User: The target is Stress-response A/B barrel domain-containing protein, from Verrucomicrobiales.

Target sequence: MKNKYPLAQSLFILVMSFSLAVAHSEESKKATDAKLHQIGLVWLKDAGDEETRQKVIDAVHEFGRAIPEVKSAVVGTSAGQESPYLDTSYDLCFILTFEDEESRQRYNEHPVHQKAAQEVFLPLSEKLQFYLFVSQ

Starting minibinder: MEELKFEVAGNKFRAYIENGMIYVVLEYNGKEITFAFGYDGSDSEETVEEVLDELFDFTKEVYEEDKDIDPFELWSKLSRFVKELQERLRSQ

This is the structural model for those sequences.
């Protein structure tokens, strides 16, 4: 192993815990204003089949309805415009919004997501591409 | 930027850093799955190589624990690892 995980020596042995709790509470509120967003691009094995496309769309809508950690779920197809600045090769794009990475991990472990992953996304897709970013 | 190619538990990976993003490309049962994470660390060749080597080592550890992990669970573990790695690098 080139680099083991040497933990930083950030031991906090502080005497005045209630003063720190107040300060941390205000900084935690500021830190939690940022949101975590997941973009998914899907290339389908059967791109011309509307039923296949609708199964993916329905699965994403179900994430928004059934999974509390999913604060927003948007899904659709390319807008149809062509430009050297636009990638229009994907069949579907979806965007999910979470409070933070811990929330996204609970989404990943949620039975609704696990079922869709195994029955919809993995079997119906030729290619998947995901981005994670934090809004400012 | 140079990419690191590796194979773990029969799955082929390519990893690289480009334009403020870490890309991990997985070939899984004949499909290409790409995970991209924001990266705010140094562009130096030494730091990039360190990040990619740590990704490789972590991926090996994940598969040692669960040889049959599915790609979405792998992605979840990579996401947490990348966040923690960047926090550690900032503190240096």
């Amino acid at each position: 192993m080139k680099n083991k995980y040497p933990l930083a020596q950030s031991l906090f042995i502080l005497v005045m815990s209630f003063s720190l709790a107040v300060a941390h509470s205000e900084e935690s509120k500021k830190a939690t204003d940022a949101k975590l967003h997941q973009i998914g691009l899907v290339w389908l094995k059967d791109a011309g089949d509307e039923e296949t496309r609708q199964k993916v769309i329905d699965a994403v809508h179900e994430f928004g309805r059934a999974i509390p950690e999913v604060k927003s779920a948007v899904v659709g197809t390319s807008a149809g415009q062509e430009s050297p600045y636009l990638d229009t090769s994907y069949d579907l794009c979806f965007i999910l919004t979470f409070e933070d990475e811990e929330s996204r991990q609970r989404y990943n472990e949620h039975p609704v997501h696990q079922k869709a992953a195994q029955e919809v996304f993995l079997p119906l897709s030729e290619k998947l591409q995901f981005y994670l970013f934090v809004s400012q | 930027m140079e990419e690191l190619k590796f194979e773990v538990a029969g799955n082929k990976f390519r990893a690289y850093i480009e334009n403020g993003m870490i890309y991990v490309v997985l070939e899984y049962n004949g499909k290409e799955i790409t995970f991209a994470f924001g990266y705010d660390g140094s562009d130096s060749e030494e730091t990039v190589e360190e990040v990619l080597d740590e990704l490789f080592d972590f991926t090996k550890e994940v598969y040692e624990e669960d040889k049959d992990i599915d790609p979405f669970e792998l992605w979840s573990k990579l996401s947490r690892f990348v966040k923690e790695l960047q926090e550690r690098l900032r503190s240096q």

Expert: Every structure and binding outcome here is a prediction from a modelled interface, not a measurement.

User: The first candidate is F72Y. In the binder's second helix, F72 rests against target H113, A117, L122 and F130. What does adding a hydroxyl do?

Expert: Computed binding goes down. The model cannot place this candidate reliably, so its contacts are unknown. The mostly nonpolar pocket may have neither room nor a partner for a hydroxyl.

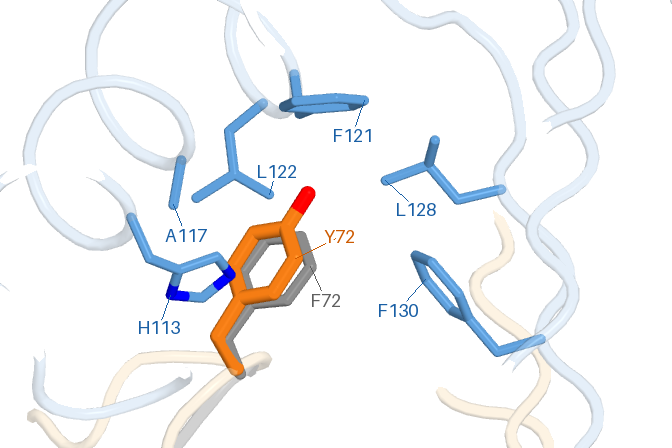
F72Y overlaid on the baseline pose, with the old side chain gray, the new one orange, and target residues including H113, A117, L122 and F130 blue. Dashes in these pictures mark polar contacts in a single prediction; the description keeps to bonds found in a majority of the models.

User: Binder T34, on strand 4, makes backbone hydrogen bonds with target L128 and F130 and touches Q129. How about T34L?

Expert: Computed binding holds steady, so the baseline stays. Leucine keeps the same contacts, probably because backbone pairing depends little on this side chain. Binder K31 also picks up a contact with target E126.

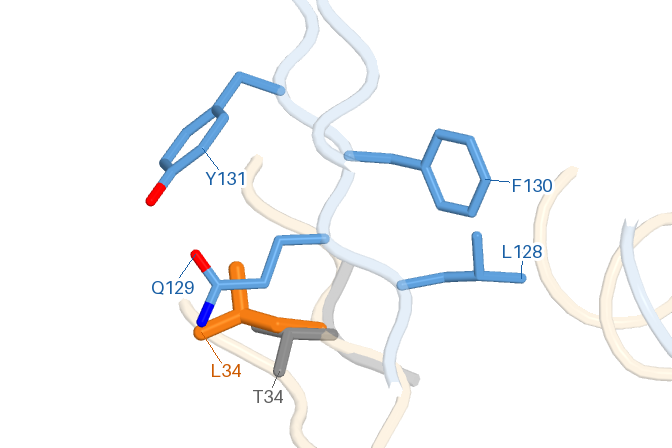
T34L beside target L128, Q129, F130 and Y131.

User: E50D shortens an acidic residue in the binder's first helix that has no stable target contact. What happens?

Expert: The candidate is about as likely to bind, by the model, and is not kept. D50 also lacks a lasting contact, and those gained elsewhere bring no evident benefit.

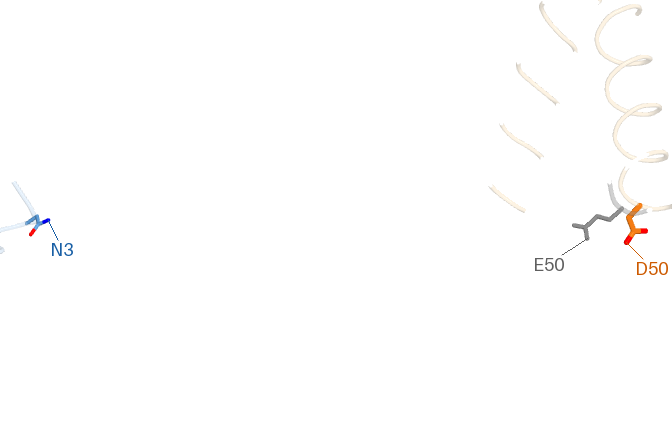
E50D with target N3.

User: And F58Y, in the same helix, where F58 has no regular target partner?

Expert: Computed binding is essentially unchanged, and so F58 stays. Tyrosine does not engage the target either, which may explain the indifference, although binder W75 loses touch with target L132.

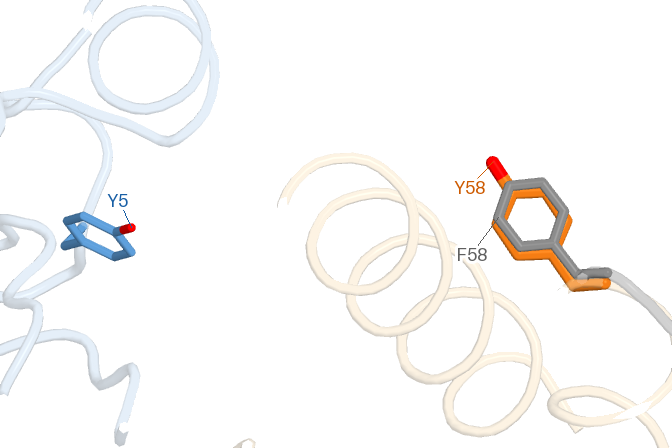
F58Y with target Y5.

User: On strand 4, binder A36 pairs its backbone with target F130 and L132 and lies against Y131. What does A36S do?

Expert: It makes the design less likely to bind, by the model, and no dependable pose emerges. A polar hydroxyl plausibly suits the ring of target Y131 less than alanine's methyl does.

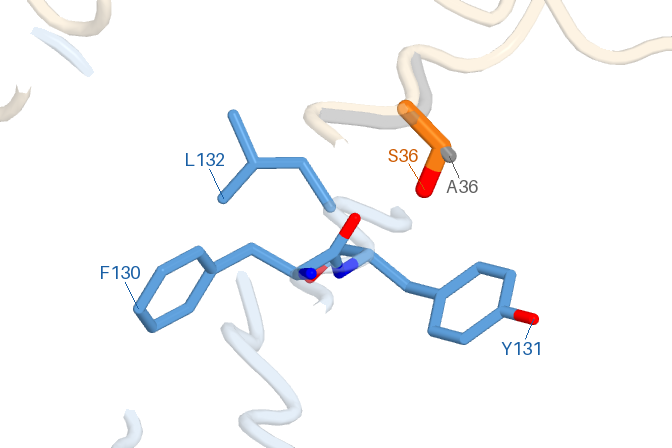
A36S overlaid on the baseline pose, with target F130, Y131 and L132.

User: E73N swaps an acid for an amide in the binder's second helix, where E73 has no consistent target contact. How does it fare?

Expert: Computed binding goes up, and E73N enters the baseline. Asparagine only grazes target N108 and Q114. A shorter, neutral side chain may sit more comfortably by those amides, though such light contact is thin evidence.

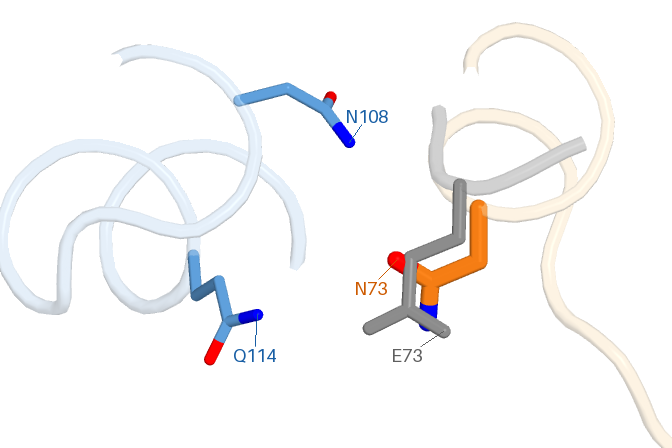
E73N with target N108 and Q114.

User: Further along that helix, R80 brushes target E101 and Q105. What about reversing its charge with R80D?

Expert: By the model, this candidate is less likely to bind. Its placement is uncertain, but repulsion between aspartate and target E101 is a reasonable guess.

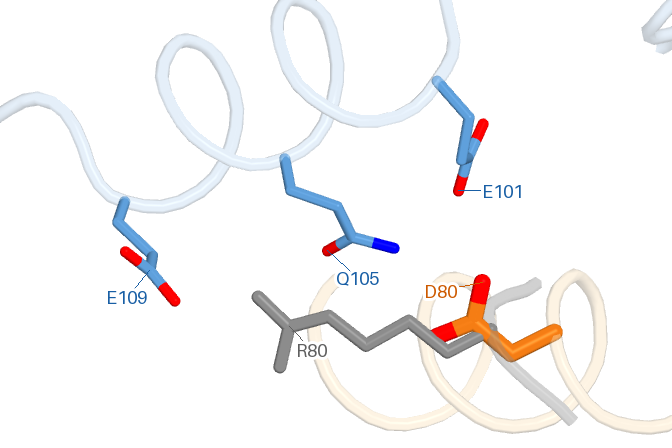
R80D with target E101, Q105 and E109.

User: Binder K31, on strand 4, touches target L122 and E126, hydrogen-bonds to the L122 backbone, and sits near the like charge of target K45. What does K31R change?

Expert: Computed binding drops. Arginine keeps the L122 contacts, remains near K45 and adds a bond to the target's S125 backbone, while binder N73 bonds to target Q114. The E126 contact disappears, however, so the bulkier tip may fit less well despite the added hydrogen bonds.

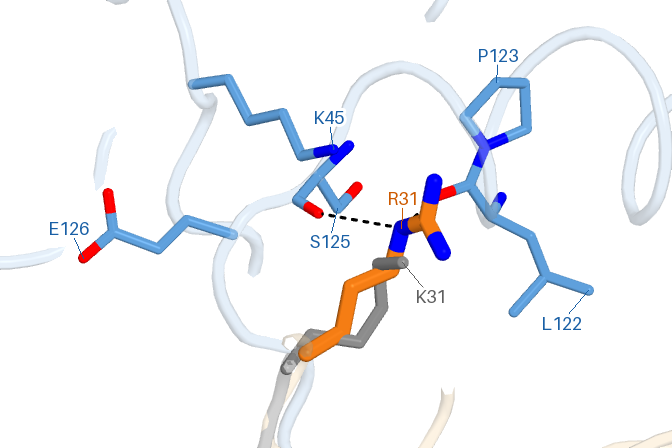
K31R among target K45, L122, S125 and E126.

User: A36V puts a branched side chain where the binder's alanine meets target Y131. What is predicted?

Expert: There is no real change in computed binding, and alanine stays. Valine preserves the backbone pairing and touches target Q129 as well as Y131. The site seems to tolerate a slightly larger nonpolar group.

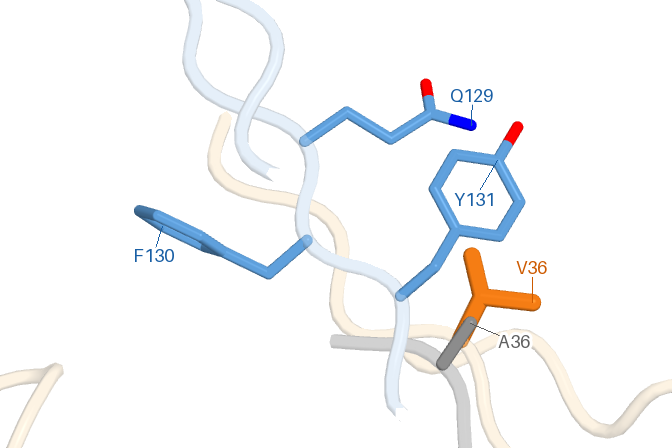
A36V beside target Q129, F130 and Y131.

User: What if binder R80, with its faint contacts to target E101 and Q105, gets the mutation R80L?

Expert: The design is more likely to bind, by the model, making the baseline E73N+R80L. Leucine settles against E101 and Q105, probably along their carbon stems, without the charge conflict expected of aspartate. It also suits a helix.

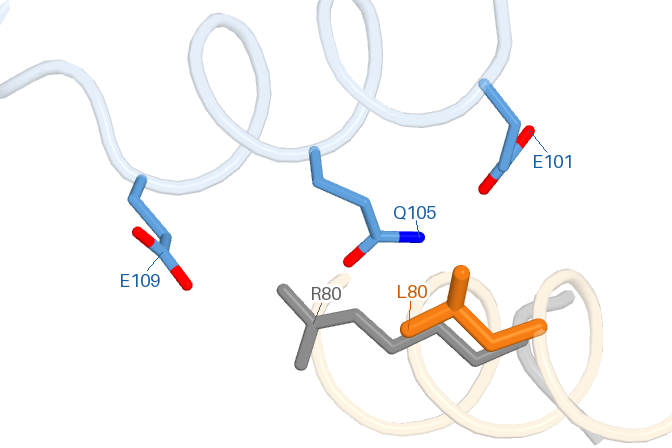
R80L with target E101, Q105 and E109.

User: Binder S76, in the second helix, hydrogen-bonds to target Q105 through both backbone and side chain. How does S76G compare?

Expert: Computed binding falls. Only the backbone bond survives. Losing the hydroxyl is the likely cost, and glycine's flexibility may also loosen the helix.

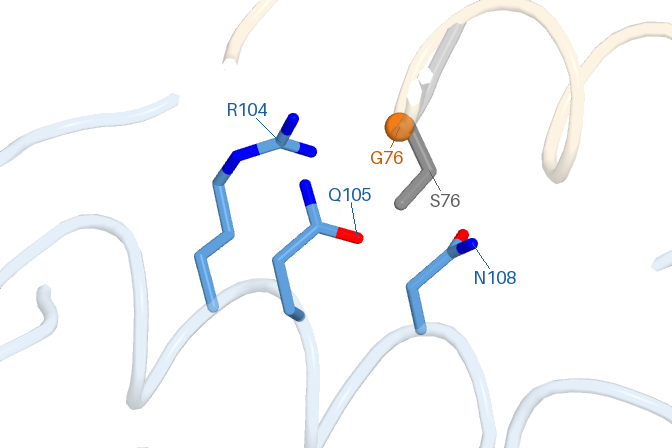
S76G with target R104, Q105 and N108.

User: A36E replaces the binder's methyl against target Y131 with an acidic side chain. What follows?

Expert: The candidate is far less likely to bind, by the model, which finds no trustworthy arrangement for it. A long, charged group is presumably hard to accommodate against that ring and may disrupt the strand pairing.

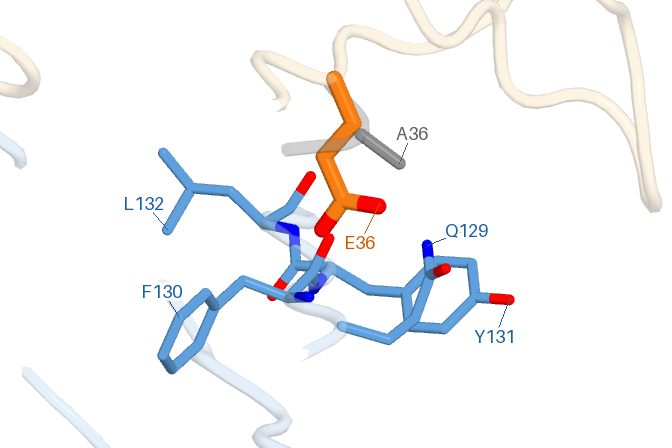
A36E overlaid on the baseline pose, with target Q129, F130, Y131 and L132.

User: In the baseline, binder K31 bonds to the target's L122 backbone and leans on E126, still near K45. What about K31H?

Expert: Computed binding goes down sharply. Histidine bonds to the target's S125 backbone but loses L122 and E126, and escaping the charge of K45 does not compensate. Taken with K31R, this suggests that lysine's slim, flexible reach matters.

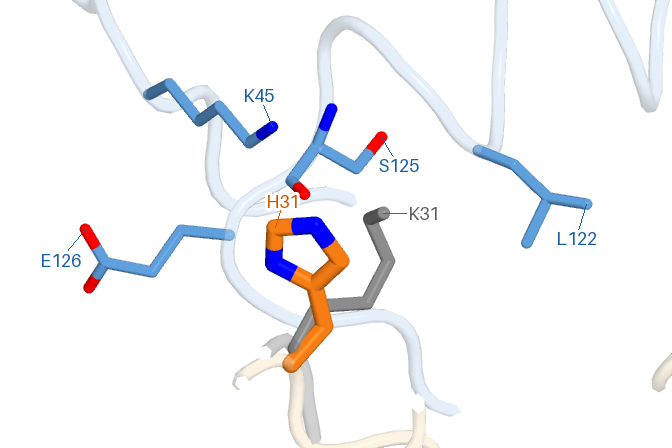
K31H with target K45, L122, S125 and E126, the old binder overlaid on the new pose.

User: Binder W75, in the second helix, contacts target Q38 and F130. How does the smaller ring of W75F do?

Expert: Computed binding rises, and the baseline becomes E73N+W75F+R80L. Phenylalanine touches the same residues, so its partners alone do not explain the gain. A compact ring may let the helix seat more snugly.

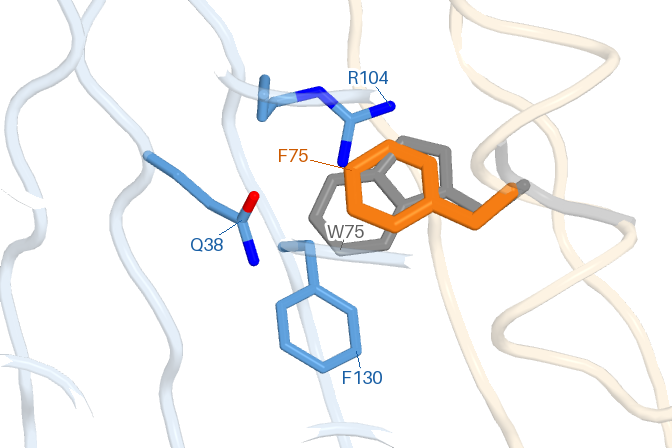
W75F with target Q38, R104 and F130, the old binder overlaid on the new pose.

User: A36G removes the binder's side chain facing target Y131. What is the effect?

Expert: The model makes this candidate less likely to bind. Backbone bonds to target F130 and L132 persist, but the Y131 contact is gone. Along with the serine, valine and glutamate results, that points to a need for a small nonpolar side chain.

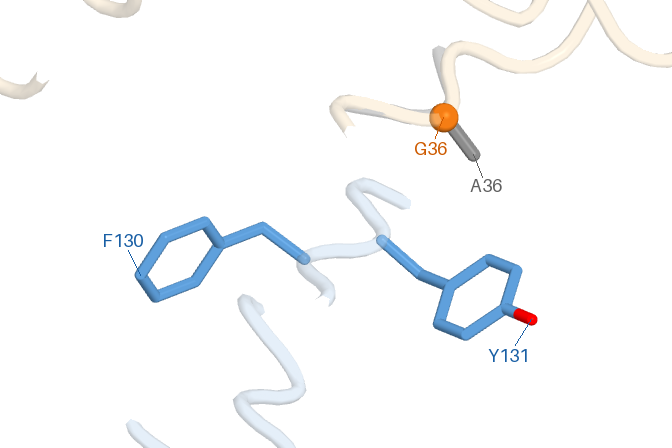
A36G beside target F130 and Y131.

User: Next door on strand 4, binder F37 lies against target L132. What does F37Y do?

Expert: Computed binding stays level, so F37 remains. Tyrosine still meets L132. Binder Y23 gains contact with target Y131, while binder I33 loses target F130 and binder F75 loses target Q38 and F130. The contacts do not show why these shifts even out.

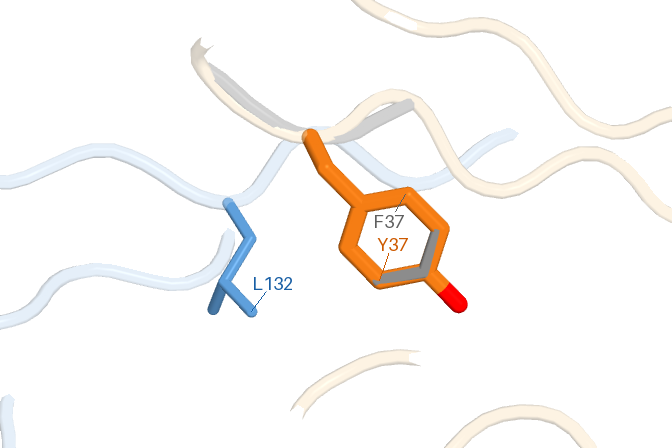
F37Y with target L132, the old binder overlaid on the new pose.

User: Which design is best overall?

Expert: E73N+W75F+R80L, which by the model is far more likely to bind than the starting design.

Final sequence: MEELKFEVAGNKFRAYIENGMIYVVLEYNGKEITFAFGYDGSDSEETVEEVLDELFDFTKEVYEEDKDIDPFNLFSKLSLFVKELQERLRSQ

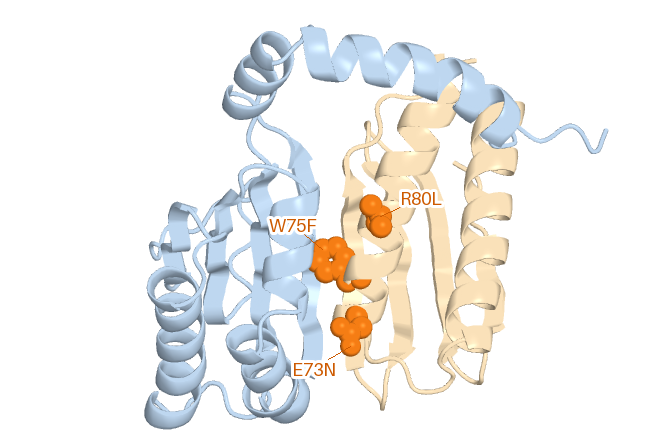
The whole final complex, with the target pale blue, the binder pale orange, and the side chains of E73N, W75F and R80L as orange spheres.

User: What does this target want from a binder?

Expert: The predictions favor a strand that pairs with the target's own, with a helix packed alongside. Binder E32, T34, A36 and G38 make backbone hydrogen bonds along target L128, F130 and L132. Binder I33, F35 and F37 cover those same nonpolar residues, and binder E32 forms a salt bridge with target K127. On this binder strand, position 36 does best with alanine or valine against target Y131, and position 31 with lysine.

On the binder's helix, phenylalanine is favored at 72, in the pocket of target H113, A117, F121, L122, L128 and F130, and at 75, against target Q38 and F130. Small, neutral polar side chains suit the neighboring surface: in the final model, binder N73 hydrogen-bonds to target N108 and Q114, binder S76 to target Q105, and binder S79 to target E101 and R104. Leucine is preferred at binder position 80, though it has no steady target contact in the final complex.

In the binder, the predictions argue against tyrosine at 72, aspartate at 80, glycine at 76, arginine or histidine at 31, and serine, glycine or especially glutamate at 36.